The target is a cyanobacterial ryanodine receptor (Ryr), possibly a single domain of it: MQHFPDLVDTSAVSLSSEYLHLAEALAHNDHCRWGNALLKLGWQYGPQFDPVRQTHPHLVPFETLPEEAKSTKLKLFLDNFKVVLALGYRLEKDHQPPLGRSLPDDHQPCSTRPTLAATHG

The starting design is a 67-residue helical minibinder: MEKEKKLLEKLLKILKEQGYYDLANDIRKRFNYFVEKINKTKDPKEREYYFKLLIKTLKDAEKIIYQ

This is the structural model for those sequences.
């Protein structure tokens, strides 16, 4: 196969700041999901990836990740949002009173307080 | 080691279906690391050790899938 013709053309799409902030929140949450899985498996921070000692250099808070690692995760979500917009969809933030909780941003790989449907229960 | 490779691909598919894309990549990286160690190590005791770690890698994937 020489070409995959069904690639959505996003060349005319620009993302507003709301989508940039949402992409960062999704990248942060994805990092927490990954980090919590590894911590559950007995992994810990170490300066090198070592599957014998079970250490990983990215088991740190999202904000302290190397910029290359953050950019890779962000690019994935940003590219997907461009496809969403190019296909004619958009996301709207739901209007609800805050519960005094915020998106995770502390120093551990994940200290997530859920922002999902648990606020309805 | 063909049975272990087939199980790996099944578990990676399930991990991705559950949204664990980065973990699935890490599990594959761990598996391949131990395959390489097994293939390059001449000491049978060390090969057995790395094979046990390869099996643990598959069990770790199952632990997350069925938690």
């Amino acid at each position: 196969m020489q070409h995959f013709p069904d690639l959505v053309d996003t060349s005319a799409v620009s993302l507003s700041s709301e989508y940039l902030h949402l992409a960062e929140a999704l990248a942060h949450n994805d990092h927490c999901r990954w980090g919590n899985a590894l911590l559950k498996l007995g992994w810990q921070y170490g300066p090198q990836f070592d599957p014998v000692r079970q250490t990983h250099p990215h088991l740190v808070p999202f904000e302290t990740l190397p910029e290359e690692a953050k950019s890779t995760k962000l690019k994935l979500f940003l590219d997907n949002f461009k496809v969403v917009l190019a296909l004619g969809y958009r996301l709207e933030k739901d209007h609800q009173p805050p519960l005094g909780r915020s998106l995770p941003d502390d120093h551990q790989p994940c200290s997530t307080r859920p922002t999902l449907a648990a606020t309805h229960g | 080691m063909e049975k272990e490779k087939k199980l790996l691909e099944k578990l990676l598919k399930i991990l991705k279906e559950q949204g664990y894309y980065d973990l699935a990549n890490d599990i594959r990286k761990r598996f391949n690391y131990f395959v390489e160690k097994i293939n390059k190590t001449k000491d049978p005791k060390e090969r057995e050790y790395y094979f046990k770690l390869l099996i643990k890698t598959l069990k770790d994937a199952e632990k997350i899938i069925y938690q």

The site combines a helical surface on the target (D30, R33, W34, A37, L38, K40, L41 and K73) with a loop carrying F49, P51, V52, Q54 and H56. Every structure and outcome here is computed, not measured. Each mutant is built on the working design, the best so far, and compared with it.

## Mutant 1: Y20→F, D60→L, I64→S

Q: Binder Y20 rests on target R33, D60 on target L41, and I64 on target A37 and L41. Does the binder hold on as well with Y20→F, D60→L and I64→S?

A: No, it is predicted to hold less well, and no reliable pose emerges. Serine may be too small and polar to replace I64, but the three effects can't be separated.

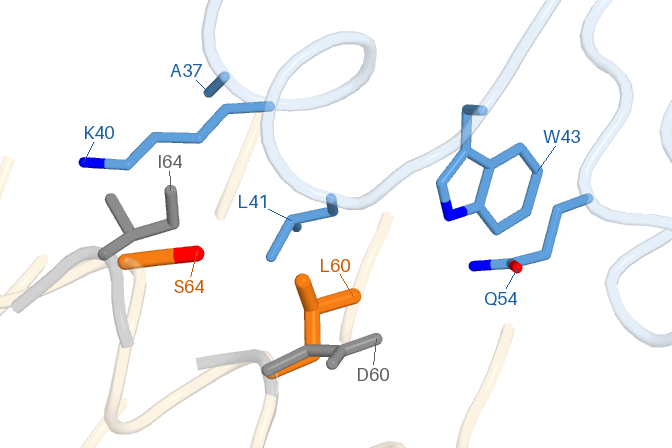
D60→L and I64→S are overlaid on the starting pose near target A37, K40 and L41, with old side chains gray, new ones orange and target residues blue. Only one of the repeated predictions is pictured each time, with dashes for its possible hydrogen bonds; the text goes by what most predictions agree on, which may be fewer bonds.

## Mutant 2: F34→Y

Q: Binder F34 lies against target P51 and V52. Does F34→Y weaken binding?

A: Yes, predicted binding is weaker, and the binder's placement becomes uncertain. This nonpolar patch may leave the added hydroxyl without a partner.

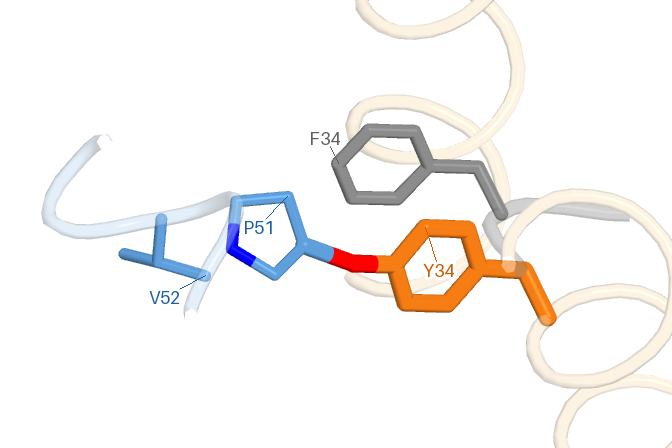
F34→Y is shown beside target P51 and V52.

## Mutant 3: L23→Q

Q: Binder L23 meets target L38. Is L23→Q favourable or unfavourable?

A: Unfavourable, by prediction, with no trustworthy pose. A polar amide is probably a poor partner for leucine.

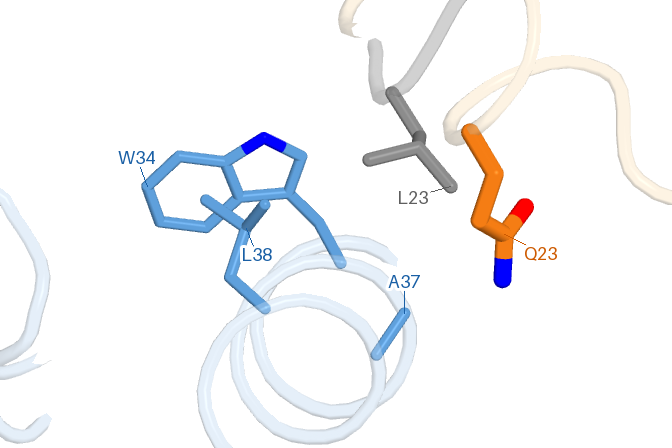
L23→Q is shown with target W34, A37 and L38.

## Mutant 4: L23→I, Q67→N

Q: Binder L23 touches target L38, and Q67 hydrogen-bonds to target K40. How does affinity change with L23→I and Q67→N?

A: Predicted affinity falls, and the pose is again unresolved. Isoleucine's different branching or asparagine's shorter reach could be responsible.

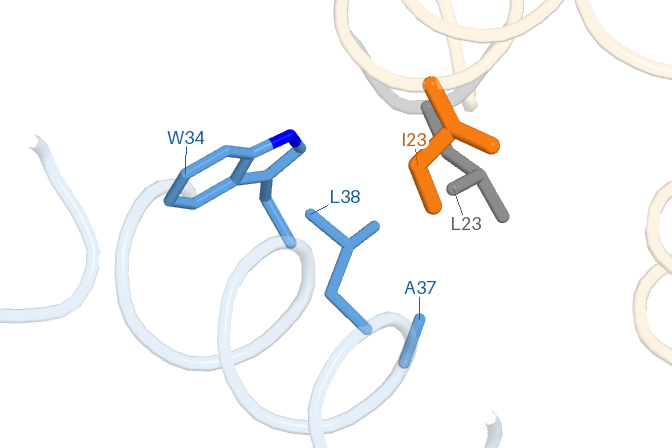
L23→I is shown with target W34, A37 and L38.

## Mutant 5: K29→M

Q: Binder K29, in helix 2, leans on target F49. What does K29→M do to binding strength?

A: Predicted strength increases greatly, and this becomes the working design. M29 still meets F49, and likely suits the aromatic ring because it is long and flexible like lysine but uncharged. Elsewhere, binder K63 gains contact with target K40, while binder D26 stops packing against target W34.

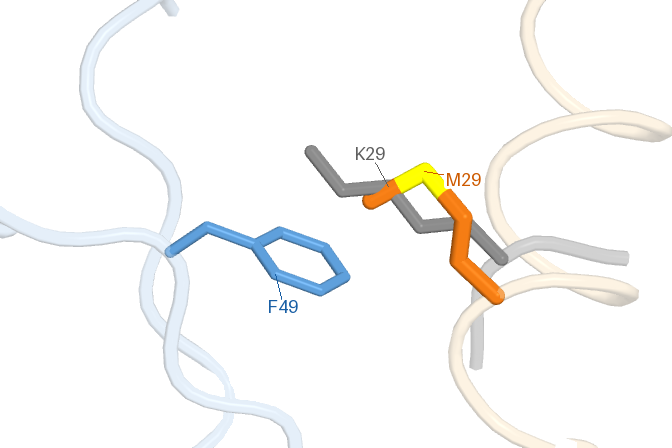
K29→M is shown next to target F49.

## Mutant 6: R30→W, K56→S

Q: Binder R30 contacts target W43 and P51, while binder K56 grazes target L41 and Q54. R30→W with K56→S: keep or toss?

A: Either, since predicted binding is about the same; the working design stays. W30 adds target L38 and F49 to its contacts, and S56 makes no lasting ones. Binder L23 loses target L38 and binder Q18 loses target R33, so gains and losses may cancel.

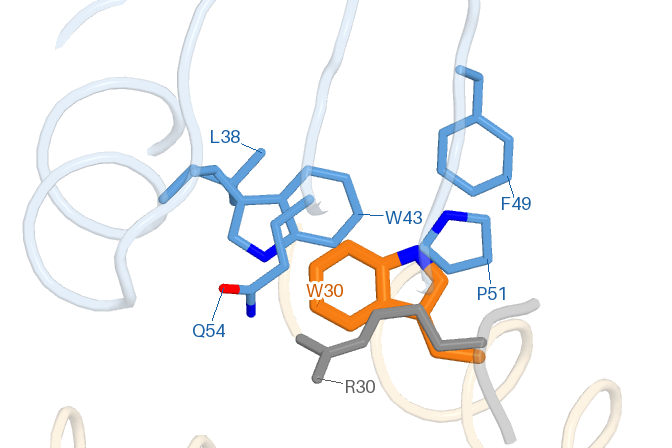
R30→W is shown among target L38, W43, F49, P51 and Q54.

## Mutant 7: Q18→E, K56→L

Q: The backbone of binder Q18 hydrogen-bonds to target R33, and binder K56 brushes target L41 and Q54. Does the binder hold on as well with Q18→E and K56→L?

A: No, its predicted hold is far weaker, with no dependable pose. The old contacts, one through backbone and the others marginal, don't explain such a drop.

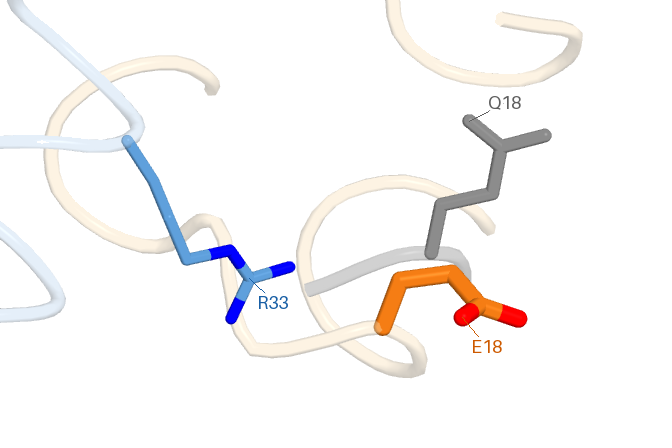
Q18→E is shown near target R33.

## Mutant 8: Y20→D, D26→L, K56→Y

Q: Binder Y20 rests on target R33, D26 hydrogen-bonds to target W34, and K56 skims target L41 and Q54. Do Y20→D, D26→L and K56→Y weaken binding?

A: Yes, predicted binding is much weaker. D20 forms a salt bridge with target R33, L26 meets target L38, and Y56 hardly reaches target Q54. These may not repay the lost tyrosine packing and the hydrogen bond to W34.

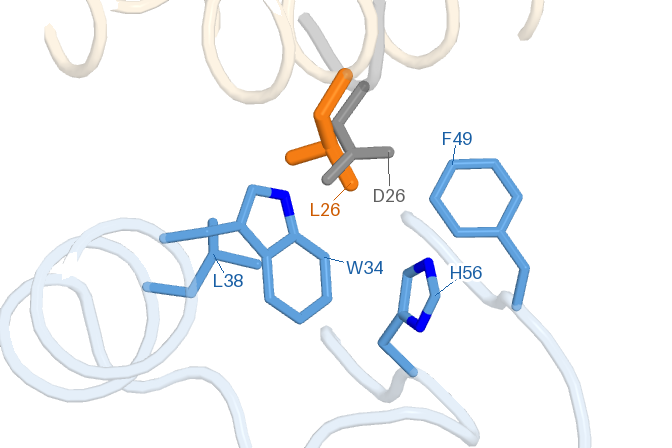
D26→L is shown with target W34, L38, F49 and H56.

## Mutant 9: I14→Q, Y49→R, Q67→D

Q: Binder I14 has no stable target contact, Y49 grazes target V52, and Q67 hydrogen-bonds to target K40. Are I14→Q, Y49→R and Q67→D favourable together?

A: Favourable, by prediction, and all three join the working design. D67 forms a salt bridge with K40, while Q14 and R49 make no lasting contact. Binder R30 also leaves target W43 and hydrogen-bonds to the backbone of target P51 and V52. The charge pair is a plausible contributor, though it isn't tested alone.

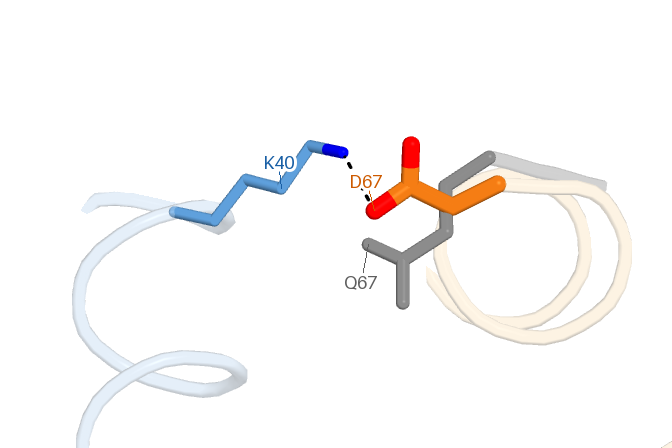
Q67→D is shown beside target K40.

## Mutant 10: K10→I, K52→R

Q: Neither binder K10 nor K52 steadily touches the target. How does affinity change with K10→I and K52→R?

A: Predicted affinity falls sharply. Neither new residue engages the target, yet binder R30 loses its hydrogen bonds to the target loop. The cause is unclear, perhaps a shift within the binder itself.

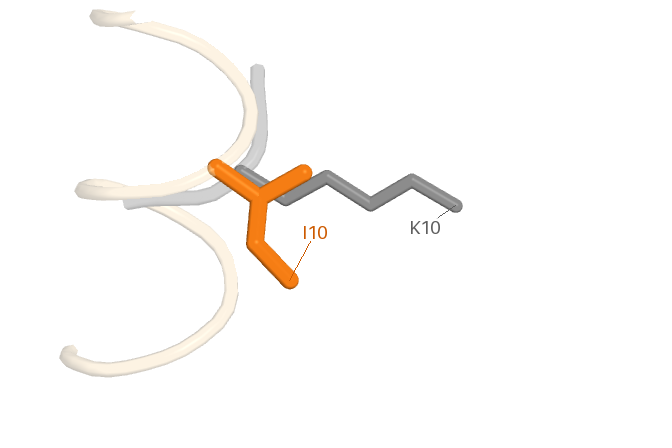
K10→I is shown with no target residue close enough to draw.

## Mutant 11: E46→D

Q: Binder E46, in helix 3, has no regular target partner. What does E46→D do to binding strength?

A: Predicted strength is essentially unaffected, so the working design stands. D46 keeps the charge and stays off the interface, which probably explains the tolerance.

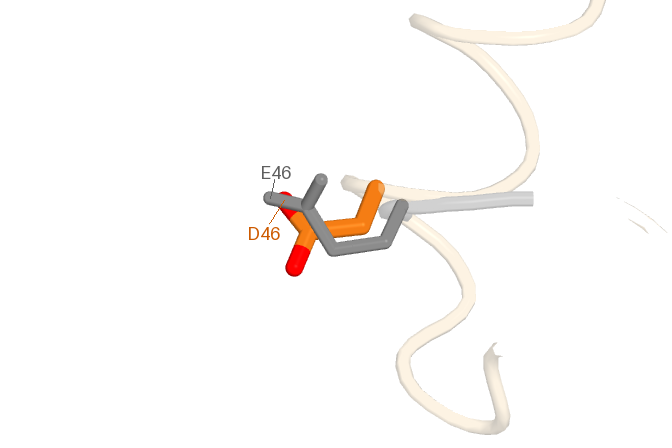
E46→D is shown with no target residue in range.

## Mutant 12: Y20→L, D22→E

Q: Binder Y20 now both rests on and hydrogen-bonds to target R33. Binder D22 lies against target W34 and forms a salt bridge with target K73, close to the like-charged target D30. Y20→L with D22→E: keep or toss?

A: Toss; predicted binding is far worse. E22 keeps the same partners, but L20 scarcely reaches R33. That suggests the tyrosine matters, though the longer acid could contribute.

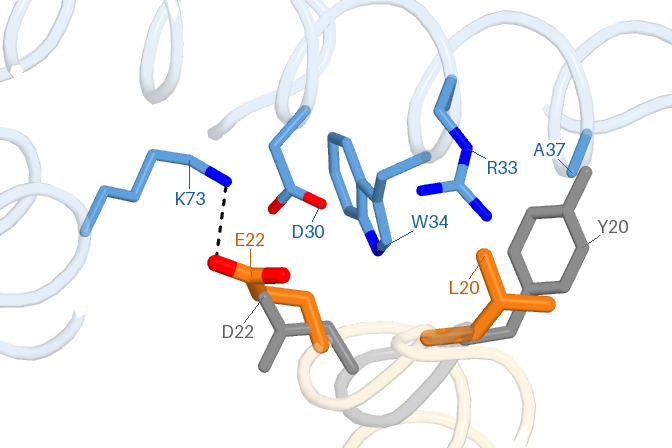
Y20→L and D22→E are shown with target D30, R33, W34, A37 and K73.

## Mutant 13: D22→E, D60→L

Q: Binder D22 sits by target D30, W34 and K73, and binder D60 touches target L41. Does the binder hold on as well with D22→E and D60→L?

A: No, it is predicted to hold far less well, and no convincing pose is found. Each substitution has now appeared in two losing mutants, but never alone, so both are only suspects.

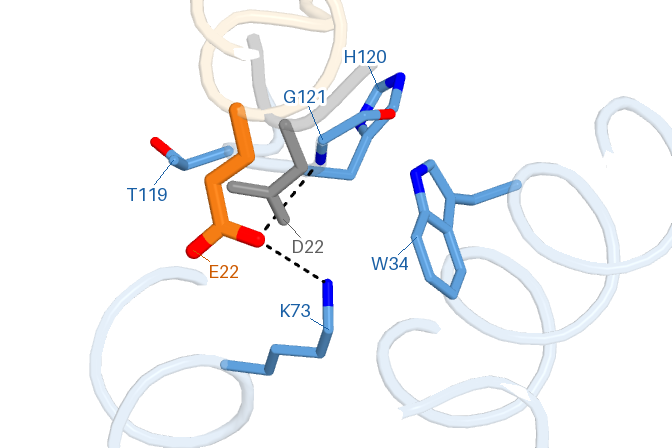
D22→E is shown with target W34, K73 and T119 to G121.

## Mutant 14: L8→M, R30→A

Q: Binder L8 makes no consistent target contact. Binder R30 hydrogen-bonds to the backbone of target P51 and V52 and lies against P51 and Q54. Do L8→M and R30→A weaken binding?

A: No, predicted binding is stronger, and both enter the working design. M8 stays off the interface, and A30 touches only P51. Binder D26 trades target L38 for F49 and gains a hydrogen bond to target H56, while binder Y33 regains target P51. Alanine may let helix 2 settle against the loop, though M8 could share the credit.

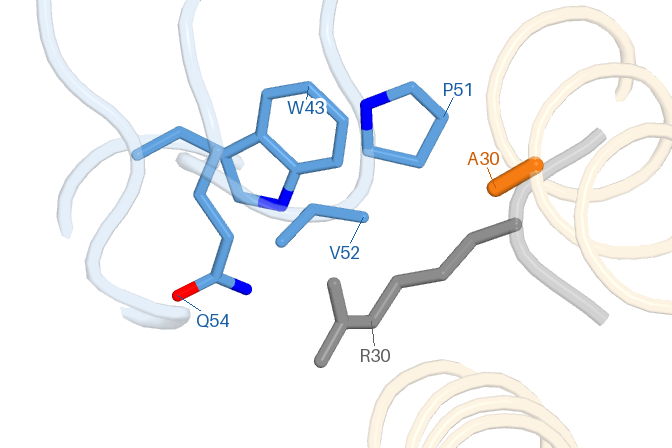
R30→A is shown with target W43, P51, V52 and Q54.

## Mutant 15: D26→E

Q: Binder D26 hydrogen-bonds to target W34 and H56 and touches target F49. Is D26→E favourable or unfavourable?

A: The prediction is unfavourable. E26 keeps the bond to H56, but merely packs against W34 and loses F49. The extra carbon probably prevents the carboxylate from bonding to both partners.

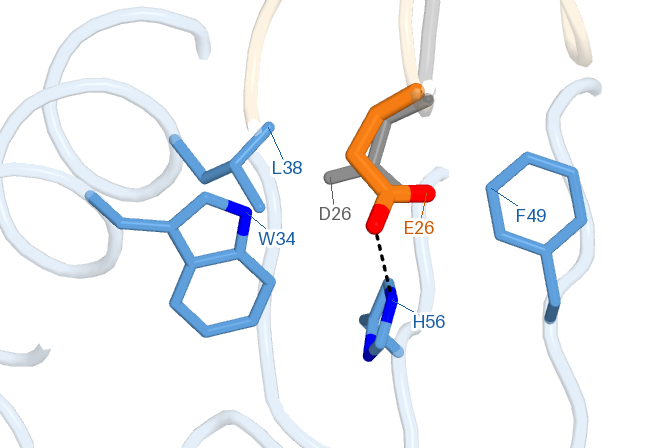
D26→E is shown among target W34, L38, F49 and H56.

## Mutant 16: I38→V, K63→I

Q: Binder I38 has no stable target contact, and binder K63 lies along target K40 and L41. How does affinity change with I38→V and K63→I?

A: Predicted affinity holds about steady, and neither is adopted. V38 remains off the interface, and I63 keeps only L41, suggesting the contact with K40 is dispensable.

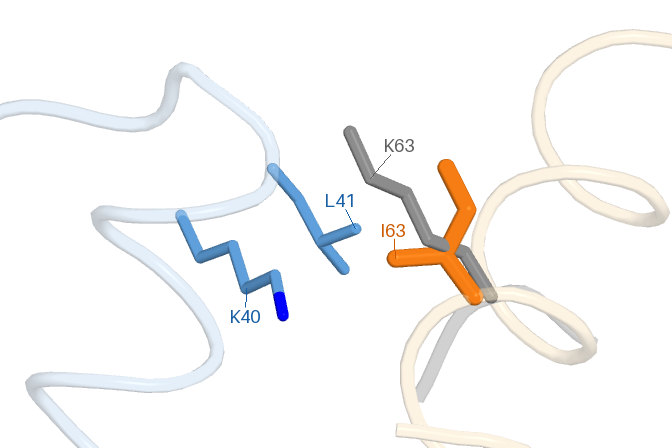
K63→I is shown beside target K40 and L41.

## What this target wants

The best design is mutant 14, carrying L8→M, I14→Q, K29→M, R30→A, Y49→R and Q67→D. It has a confidently modelled interface and is predicted to bind far better than the start.

Its sequence is: MEKEKKLMEKLLKQLKEQGYYDLANDIRMAFNYFVEKINKTKDPKERERYFKLLIKTLKDAEKIIYD

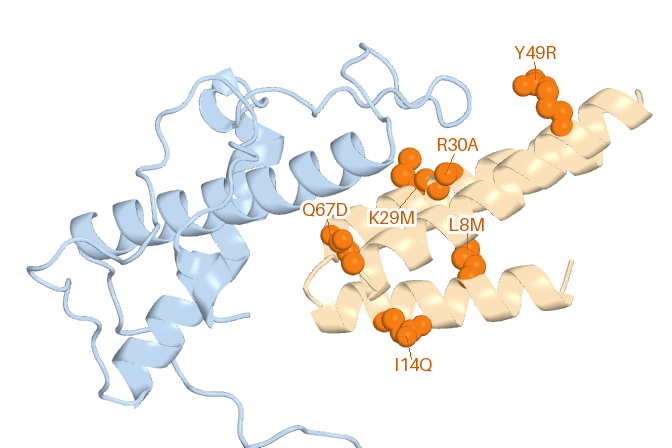
The final complex shows the target in pale blue and the binder in pale orange, with side chains changed from the start as orange spheres.

Against the target loop, the predictions favor nonpolar side chains: binder M29 on target F49, the clearest single gain, and binder F34 on target P51 and V52, alongside Y33. Alanine suffices at binder position 30. On the target's helical surface, they favor binder L23 against target L38, and the best design retains binder I64 against target A37 and L41.

Among polar contacts, they favor a short acid at binder 26, bridging target W34 and H56. Less certainly, since these were changed only in combination, they favor binder Y20 on target R33, D22 by target K73, D60 by target L41 and D67 paired with target K40.

The predictions argue against adding polar groups at binder 23 or 34 and against lengthening D26. They also warn against assuming that a new salt bridge guarantees a gain, or that residues outside the interface are free to change.